An aspartate in a helix of the target, a bacterial phosphotyrosine protein phosphatase I domain-containing protein, hydrogen-bonds to the backbone of both CDR1 and CDR2 of the nanobody studied here.

Target sequence: MKIIVLCTGNSCRSQIAEGLLKSKYPDYEIHSAGTKPEINVNPYAIRAMKDANIDISNNYPKLVDDFVDQEFDYVLTVCDSANEICPTFHNAKNKIHNSFEDPSKDSYESDEHAMEIYNQTVKDISNWIEQLNF

Starting nanobody: QVQLQESGGGLVQPGGSLRLSCAASGFTFSKHLMYWVRQAPEKGLEWVSTIIGDDGVTYYKESVKGRFTVSRDNAKNTLYLQMNSLKPEDAAQYYCATLRYGRGSGEPEYRGQGTQVTVSS

Folding the sequences together gives this model.
Amino acid sequence: MKIIVLCTGNSCRSQIAEGLLKSKYPDYEIHSAGTKPEINVNPYAIRAMKDANIDISNNYPKLVDDFVDQEFDYVLTVCDSANEICPTFHNAKNKIHNSFEDPSKDSYESDEHAMEIYNQTVKDISNWIEQLNF
Amino acid sequence: QVQLQESGGGLVQPGGSLRLSCAASGFTFSKHLMYWVRQAPEKGLEWVSTIIGDDGVTYYKESVKGRFTVSRDNAKNTLYLQMNSLKPEDAAQYYCATLRYGRGSGEPEYRGQGTQVTVSS
Repeated sequence: MKIIVLCTGNSCRSQIAEGLLKSKYPDYEIHSAGTKPEINVNPYAIRAMKDANIDISNNYPKLVDDFVDQEFDYVLTVCDSANEICPTFHNAKNKIHNSFEDPSKDSYESDEHAMEIYNQTVKDISNWIEQLNF
Repeated sequence: QVQLQESGGGLVQPGGSLRLSCAASGFTFSKHLMYWVRQAPEKGLEWVSTIIGDDGVTYYKESVKGRFTVSRDNAKNTLYLQMNSLKPEDAAQYYCATLRYGRGSGEPEYRGQGTQVTVSS
């Protein structure tokens, strides 16, 4: 089973989904990528995933163009802009979309405020993944 | 107003060490994450290291793990980067950075003028 998760920045939502999928399906080949990758994985996403006992601290944002010629059993999109480029995955067998709010969209008052938002994002994506049937 | 000022750069031989400093003002430094980014000529910004404000947890780009140490002194509103075992590929302009408090990734909205690190034999 080969799965790629797409987002815009590949710094939060798709990284969280990659980590959750790898934890649930350790024998699957799981990737994530972005259309406009950020310079790093969001530290609040790393911390929220660590609180869920999943280590993504060694992950890095990747460009979707490096994957479009590969075959995937599933292409998952987690933001609306990534869903628009989903047709460029000509060799994907299945495509699934669920848009999640960008937790990094607005400024935060503090690290504590940010962690509340990112912990909720982990919960929302985890619940979505539990509903998926591969 | 957020202000960041980097210092401590210089010329060093391969294998040498430098300690960068970043003086911060205009926000509650201890409550916000800070990060180091660098830029070599004709390259984009590259993330180097992050330190979270509330518990001091640190993250590093893989290529600098074990060689660089980020730290902060919240009483002095100062961020540090200890760089050991420097390599030619570490040569760059180094910036301390933040985004709109709490984001922690993306192009920095707030950064200083930078400090130059040059590594040559």

That aspartate is target Asp111 (numbering is sequential along each chain, not by an antibody scheme). Nearby, a target helix presents Pro43, Tyr44, Ile46 and Arg47, while the binder's CDR3 reaches toward target Glu38, Asn40, Ser104 and Tyr108. All structures and binding outcomes here are computed, and none is measured. Each round applies mutations to the incumbent, the best binder so far.

Round 1 tests Gly53→Ala + Tyr101→Gly, at residues whose backbones hydrogen-bond to target Asp111 and Tyr108, respectively. What the pair produces is essentially unaltered predicted binding, and the incumbent stays. Ala53 keeps its bond, whereas Gly101 only grazes the target loop from Asp106 to Tyr108. The tyrosine ring at 101 therefore seems to contribute little.

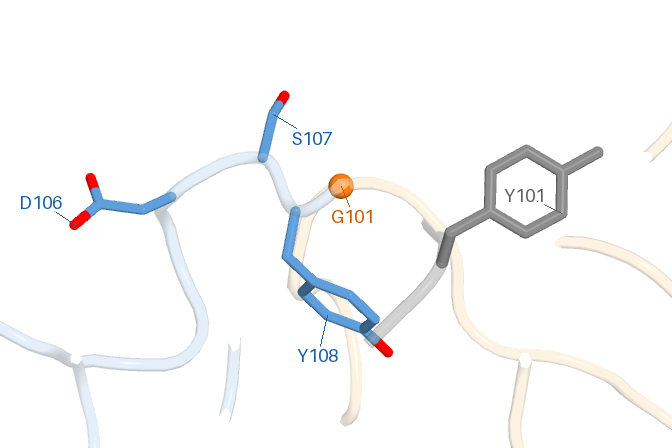
Tyr101→Gly near target Asp106, Ser107 and Tyr108, with the old binder laid onto the new pose (old side chain gray, new orange, target residues blue). Each close-up shows one of several predicted models, with close polar atoms joined by dashes; the description keeps to bonds found in a majority of the models.

Round 2 tests Arg100→Gln + Gly106→Glu. Arg100 brushes target Ser107 and Tyr108, and the Gly106 backbone bonds to target Glu38. With these mutations, the complex is predicted to be less stable. No reliable pose emerges to explain this, although a new carboxylate near target Glu38 could be repelled.

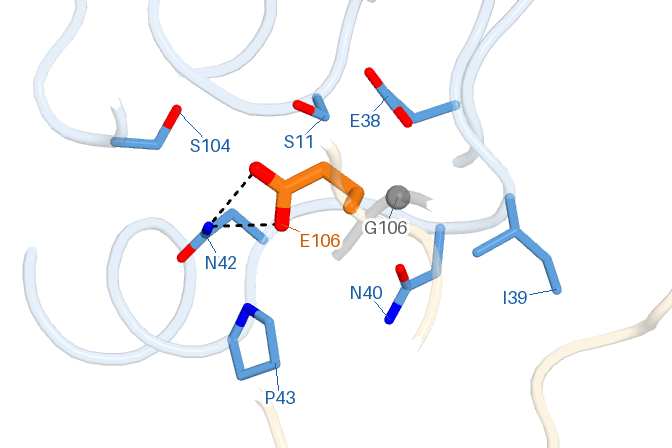
Gly106→Glu, with target Glu38, Ile39, Asn40 and Asn42.

Round 3 combines His32→Phe + Gly53→Glu. His32 lightly contacts target Glu109, Ser110 and Asp111, and Gly53 bonds to that same aspartate. Predicted affinity remains about as it is, and neither mutation is kept. Phe32 packs against target Glu109 and Ser110, and Glu53 forms a salt bridge with target Arg47. The loss of backbone bonds from binder positions 53 and 104 may offset these gains.

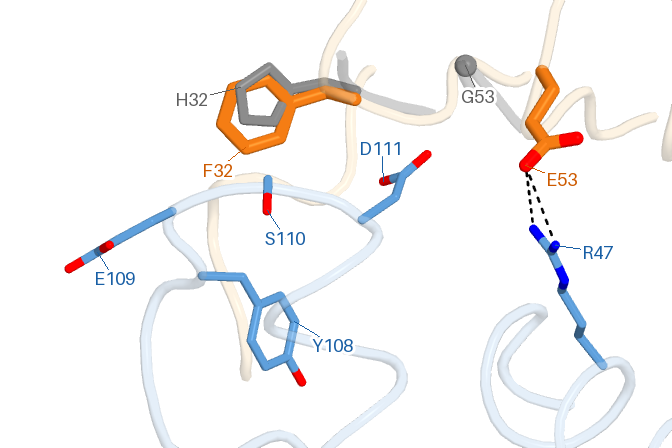
His32→Phe + Gly53→Glu, with target Arg47, Glu109, Ser110 and Asp111.

Round 4 introduces Arg100→Ala + Gly104→Lys. Arg100 skims target Ser107 and Tyr108, while the Gly104 backbone bonds to target Asn40. The pair is expected to leave the complex about as strong as before, so the incumbent stands. Neither new residue holds a steady contact, and binder Gly106 loses its bond to target Glu38, suggesting that these CDR3 contacts are dispensable.

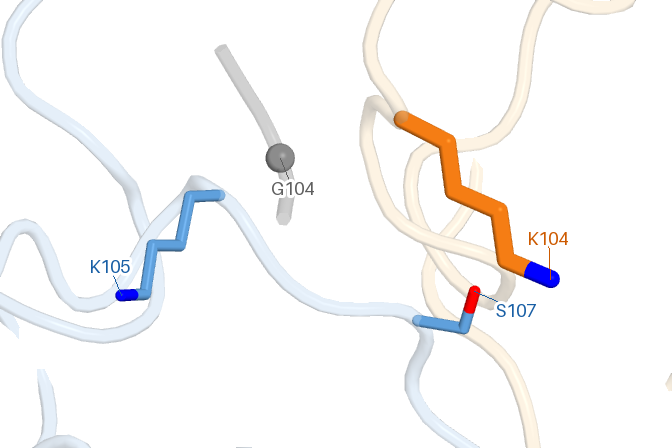
Gly104→Lys near target Lys105 and Ser107, with the old binder laid onto the new pose.

Round 5 tests His32→Phe + Ile52→Phe + Tyr101→Pro. His32 lies loosely by target Glu109 to Asp111, Ile52 rests on target Asp111, and Tyr101 shares a backbone bond with target Tyr108. What the three produce is far tighter predicted binding, and this variant becomes the incumbent. Phe52 spans target Pro43, Tyr44, Arg47 and Asp111, Phe32 lies against target Glu109 and Ser110, and Pro101 only grazes target Tyr108. The broad ring at 52 plausibly covers helix surface that isoleucine fills less well, though no mutation is isolated here.

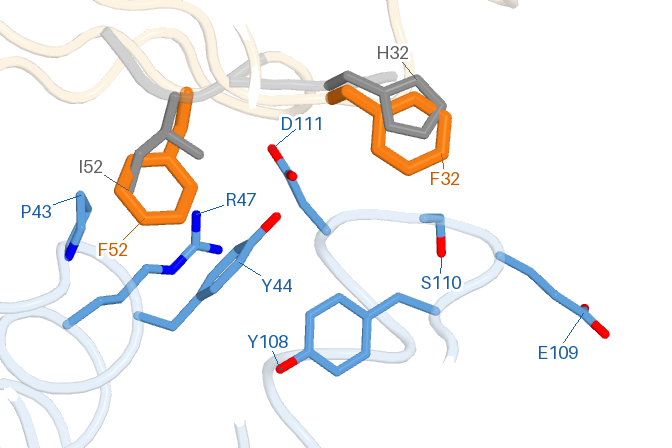
Ile52→Phe and His32→Phe, with target Pro43, Tyr44, Arg47 and Tyr108 to Asp111.

Round 6 applies Phe52→His + Tyr59→Lys. Phe52 covers the target patch around Pro43 and Arg47, and Tyr59 lies on target Ile46 and Ser57. Should the binder acquire both, the modelled complex is far less stable. The variant has no dependable pose. Trading aromatic packing for a smaller polar ring and a charged chain probably suits this surface poorly.

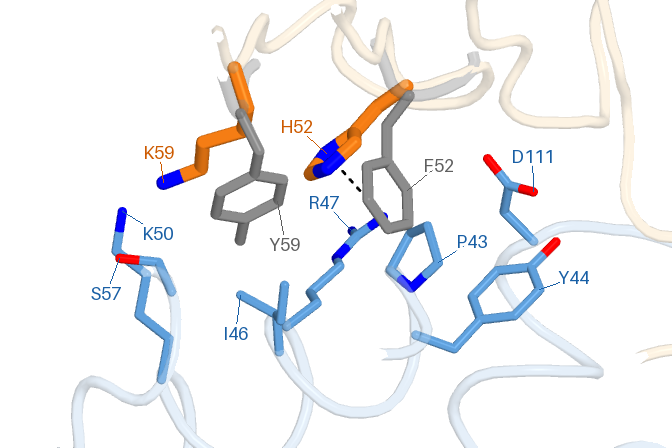
Phe52→His + Tyr59→Lys, with target Pro43, Tyr44, Ile46, Arg47 and Ser57.

Round 7 pairs Phe52→Asp + Glu107→Lys, replacing the same ring and a CDR3 glutamate close to the like-charged target Glu38. Predicted affinity falls sharply. Asp52 forms a salt bridge with target Arg47, but it gives up target Pro43 and Tyr44 and brings negative charge near target Asp111. Binder Asp55 loses its own bridge, and Lys107 makes no steady contact. An ion pair appears to be a poor substitute for the ring.

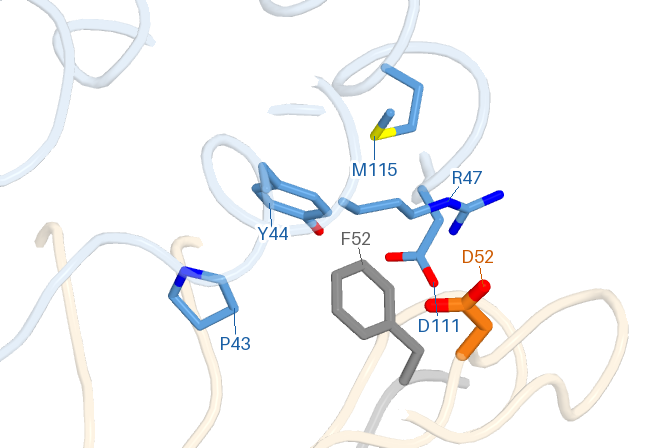
Phe52→Asp, with target Pro43, Tyr44, Arg47 and Asp111.

Round 8 tests Pro101→Asp + Glu107→Arg. Pro101 brushes target Tyr108, and Glu107 sits near target Glu38. The pair is expected to strengthen the complex and joins the incumbent. Asp101 lightly contacts target Ser104 through Tyr108, Arg107 has no steady partner, and binder Tyr35 now packs against target Pro43. Relief of repulsion from target Glu38 is a plausible cause, one that losing Phe52 could have masked in round 7.

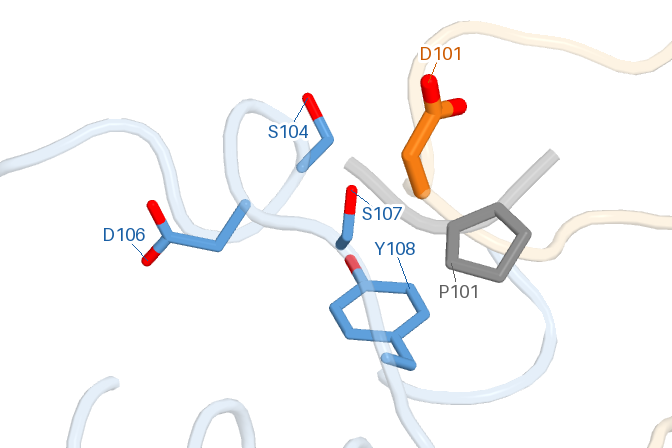
Pro101→Asp, with target Ser104, Asp106, Ser107 and Tyr108.

Round 9 introduces Gly53→Tyr + Asp54→Pro. The Gly53 backbone bonds to target Asp111, while Asp54 sits near that aspartate and bridges to target Arg47. The predicted result is much weaker binding. Tyr53 keeps the backbone bond, but Pro54 merely grazes target Glu112, and binder Trp47 leaves target Ile39. Beyond removing the bridge, replacing a glycine and adding a proline may strain the CDR2 turn.

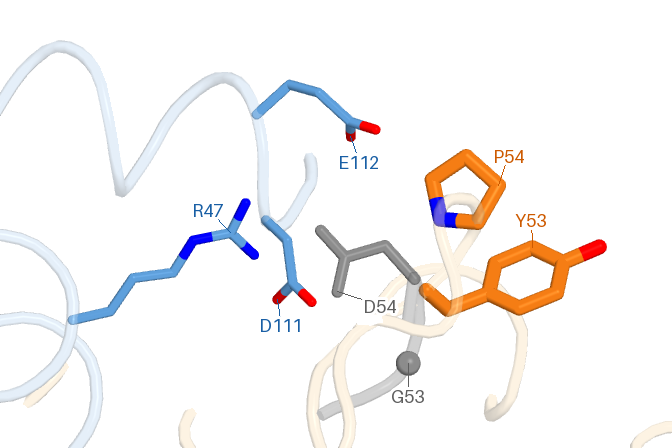
Gly53→Tyr + Asp54→Pro, with target Arg47, Asp111 and Glu112.

Round 10 combines Thr58→Pro + Leu99→Phe. Thr58 has no steady contact, and Leu99 packs against target Tyr44. Assuming the binder acquires both, the complex is predicted to be less stable. Neither new residue engages the target consistently. The larger ring may not fit where leucine does, or proline may disturb the strand leading to binder Tyr59.

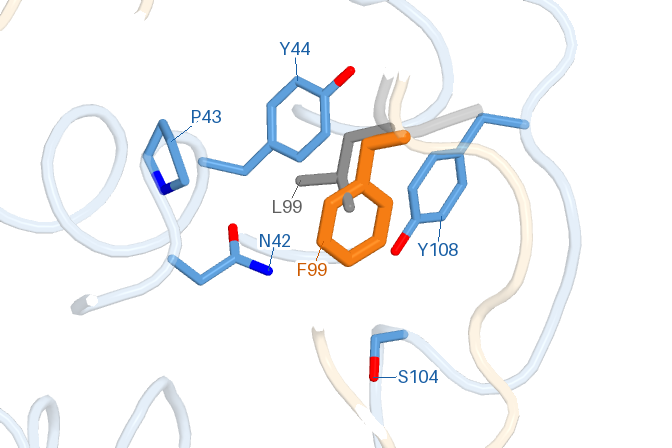
Leu99→Phe, with target Asn42, Pro43, Tyr44 and Tyr108.

Round 11 tests Leu33→Trp + Asp101→Glu. Leu33 rests on target Pro43 and Tyr44 and bonds through its backbone to target Asp111, while Asp101 skims target Ser104 to Tyr108. Computed affinity drops greatly, and the binder cannot be placed with confidence. Tryptophan is plausibly too bulky for the leucine's space, although the milder change at 101 may contribute.

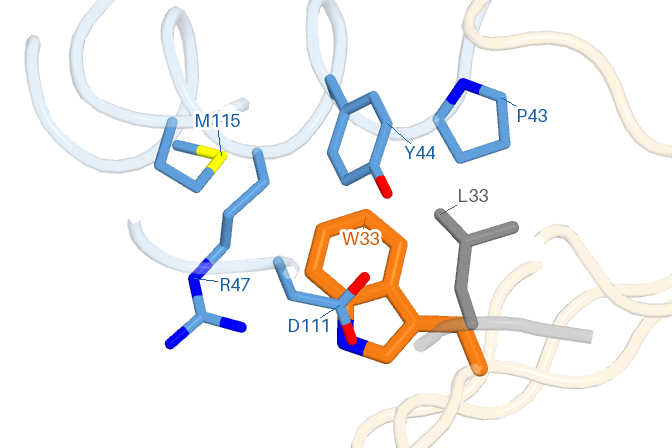
Leu33→Trp, with target Pro43, Tyr44, Asp111 and Met115.

Round 12 applies Arg100→Leu + Arg103→Gln, at residues that share backbone hydrogen bonds with target Tyr108 and Ser104, respectively. The pair is expected to weaken the complex. Leu100 preserves its bond, but Gln103 only brushes target Ser104 and Lys105, and binder Tyr35 leaves target Pro43. These losses may account for the decline, as may reduced positive charge beside an acidic target loop.

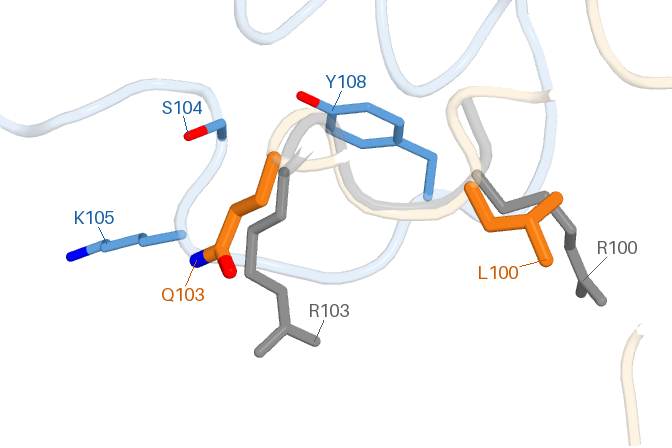
Arg100→Leu + Arg103→Gln, with target Ser104, Lys105 and Tyr108.

Round 13 tests Leu33→Ile + Asp101→Tyr + Gly102→His. Leu33 contacts target Pro43, Tyr44 and Asp111, and the other two lie lightly along the target stretch around Asp106 and Tyr108. What these mutations produce is far weaker modelled binding. Ile33 retains the leucine's contacts, but Tyr101 and His102 hold none, even as binder Arg107 gains a bridge to target Glu38. The contacts explain little of so large a drop, though bulky rings may keep CDR3 from settling.

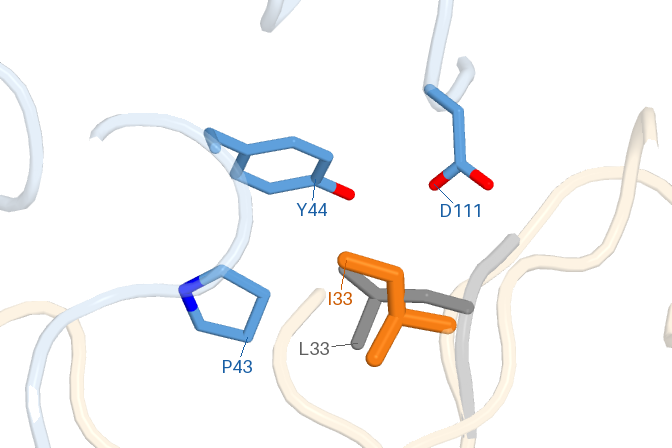
Leu33→Ile, with target Pro43, Tyr44 and Asp111.

Round 14 introduces Asp54→Tyr + Asp55→Glu. Both aspartates bridge to target Arg47, and Asp54 also lies near target Asp111. With both mutations, the complex is predicted to be about as stable as before, and the incumbent stays. Tyr54 packs against target Arg47, Asp111 and Glu112, Glu55 keeps its bridge, and binder Val57 and Arg107 engage target Arg47 and Glu38, respectively. The bridge from position 54 thus seems replaceable.

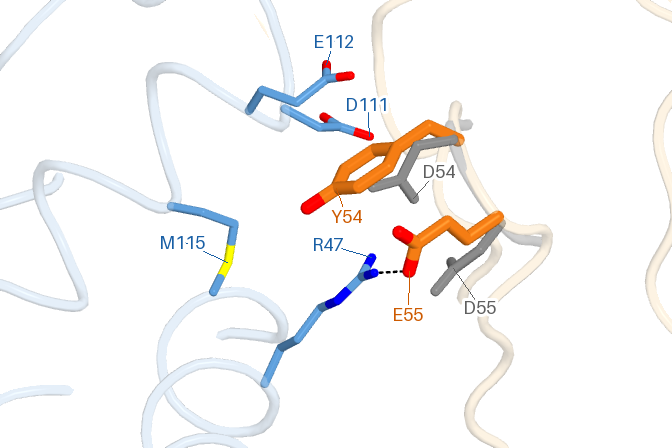
Asp54→Tyr + Asp55→Glu, with target Arg47, Asp111, Glu112 and Met115.

Round 15 combines Asp55→Gly + Asp101→Pro. Asp55 pairs with target Arg47, and Asp101 loosely contacts target Ser104 to Tyr108. Predicted affinity improves, making this variant the incumbent. Gly55 has no steady contact, Pro101 grazes target Tyr108, and binder Asp54 loses both its bridge and its closeness to target Asp111. Binder Val57 and Tyr59 gain packing on target Arg47 and Pro43, respectively, and binder Gly102 gains a backbone bond to target Tyr108. A more flexible CDR2 turn and a stiffer CDR3 may seat the loops better.

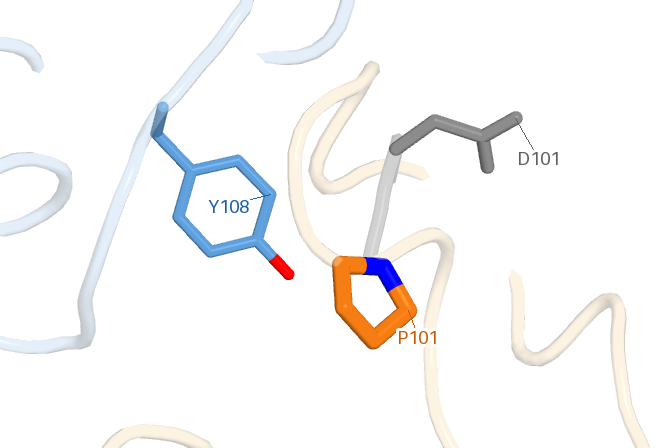
Asp101→Pro beside target Tyr108, with the old binder laid onto the new pose.

Round 16 tests Phe52→Ile + Tyr59→Asn. Phe52 covers target Pro43, Tyr44, Arg47 and Asp111, and Tyr59 covers target Pro43, Ile46 and Ser57. The pair is expected to weaken the complex greatly. Ile52 no longer reaches target Asp111, Asn59 retains only target Ile46, and binder Phe32, Tyr35 and Ser105 also lose contacts. Smaller side chains over the helix probably loosen the wider interface.

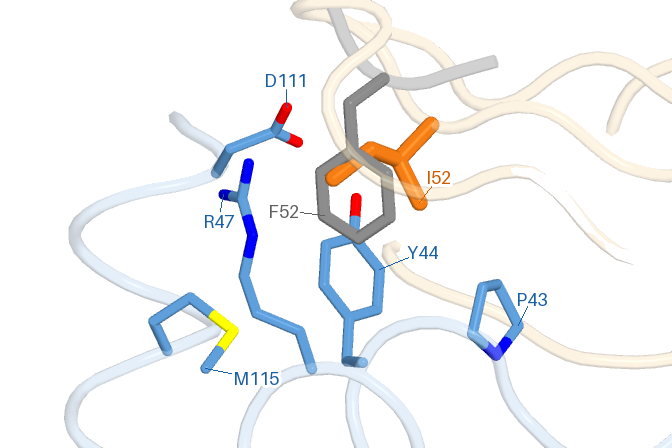
Phe52→Ile, with target Pro43, Tyr44, Arg47 and Asp111.

The best design overall is the round 15 incumbent, which is predicted to bind far better than the start and has a confidently modelled interface. It carries His32→Phe + Ile52→Phe + Asp55→Gly + Tyr101→Pro + Glu107→Arg.

Final nanobody: QVQLQESGGGLVQPGGSLRLSCAASGFTFSKFLMYWVRQAPEKGLEWVSTIFGDGGVTYYKESVKGRFTVSRDNAKNTLYLQMNSLKPEDAAQYYCATLRPGRGSGRPEYRGQGTQVTVSS

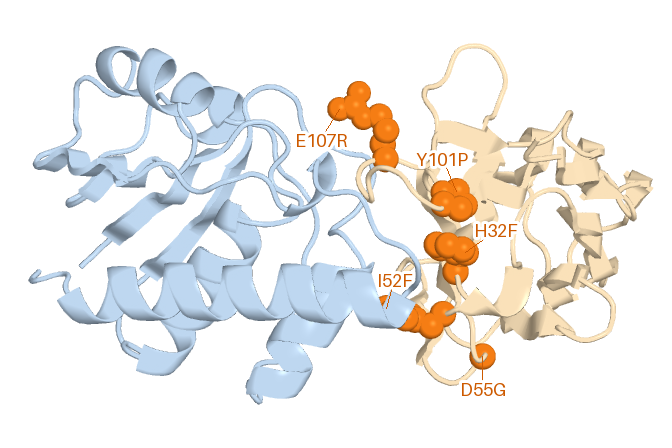
The whole final complex, target pale blue and binder pale orange, with side chains that differ from the start as orange spheres.

For this target, the predictions favor aromatic and aliphatic packing across the helix bearing Pro43, Tyr44, Ile46 and Arg47. The binder supplies it with Phe52, Tyr59 and Leu33, supported by Tyr35, Thr50 and Val57, while its Phe32 covers target Tyr108 to Ser110. They also favor backbone hydrogen bonds, from binder positions 31, 33 and 53 to target Asp111 and from binder Gly102 and Arg103 to target Tyr108. The small binder Ser105 fits among target Tyr44, Tyr108 and Tyr118, and arginine at binder position 107 faces target Glu38, forming a salt bridge in the final model. Salt bridges to target Arg47 appear optional.

Because the mutations come in groups, the cautions for single positions are inferences. The predictions disfavor binders with smaller or more polar residues at 52 and 59, bulky rings at 33, 99 or 102, proline at 54 or 58, or acidic side chains near target Glu38.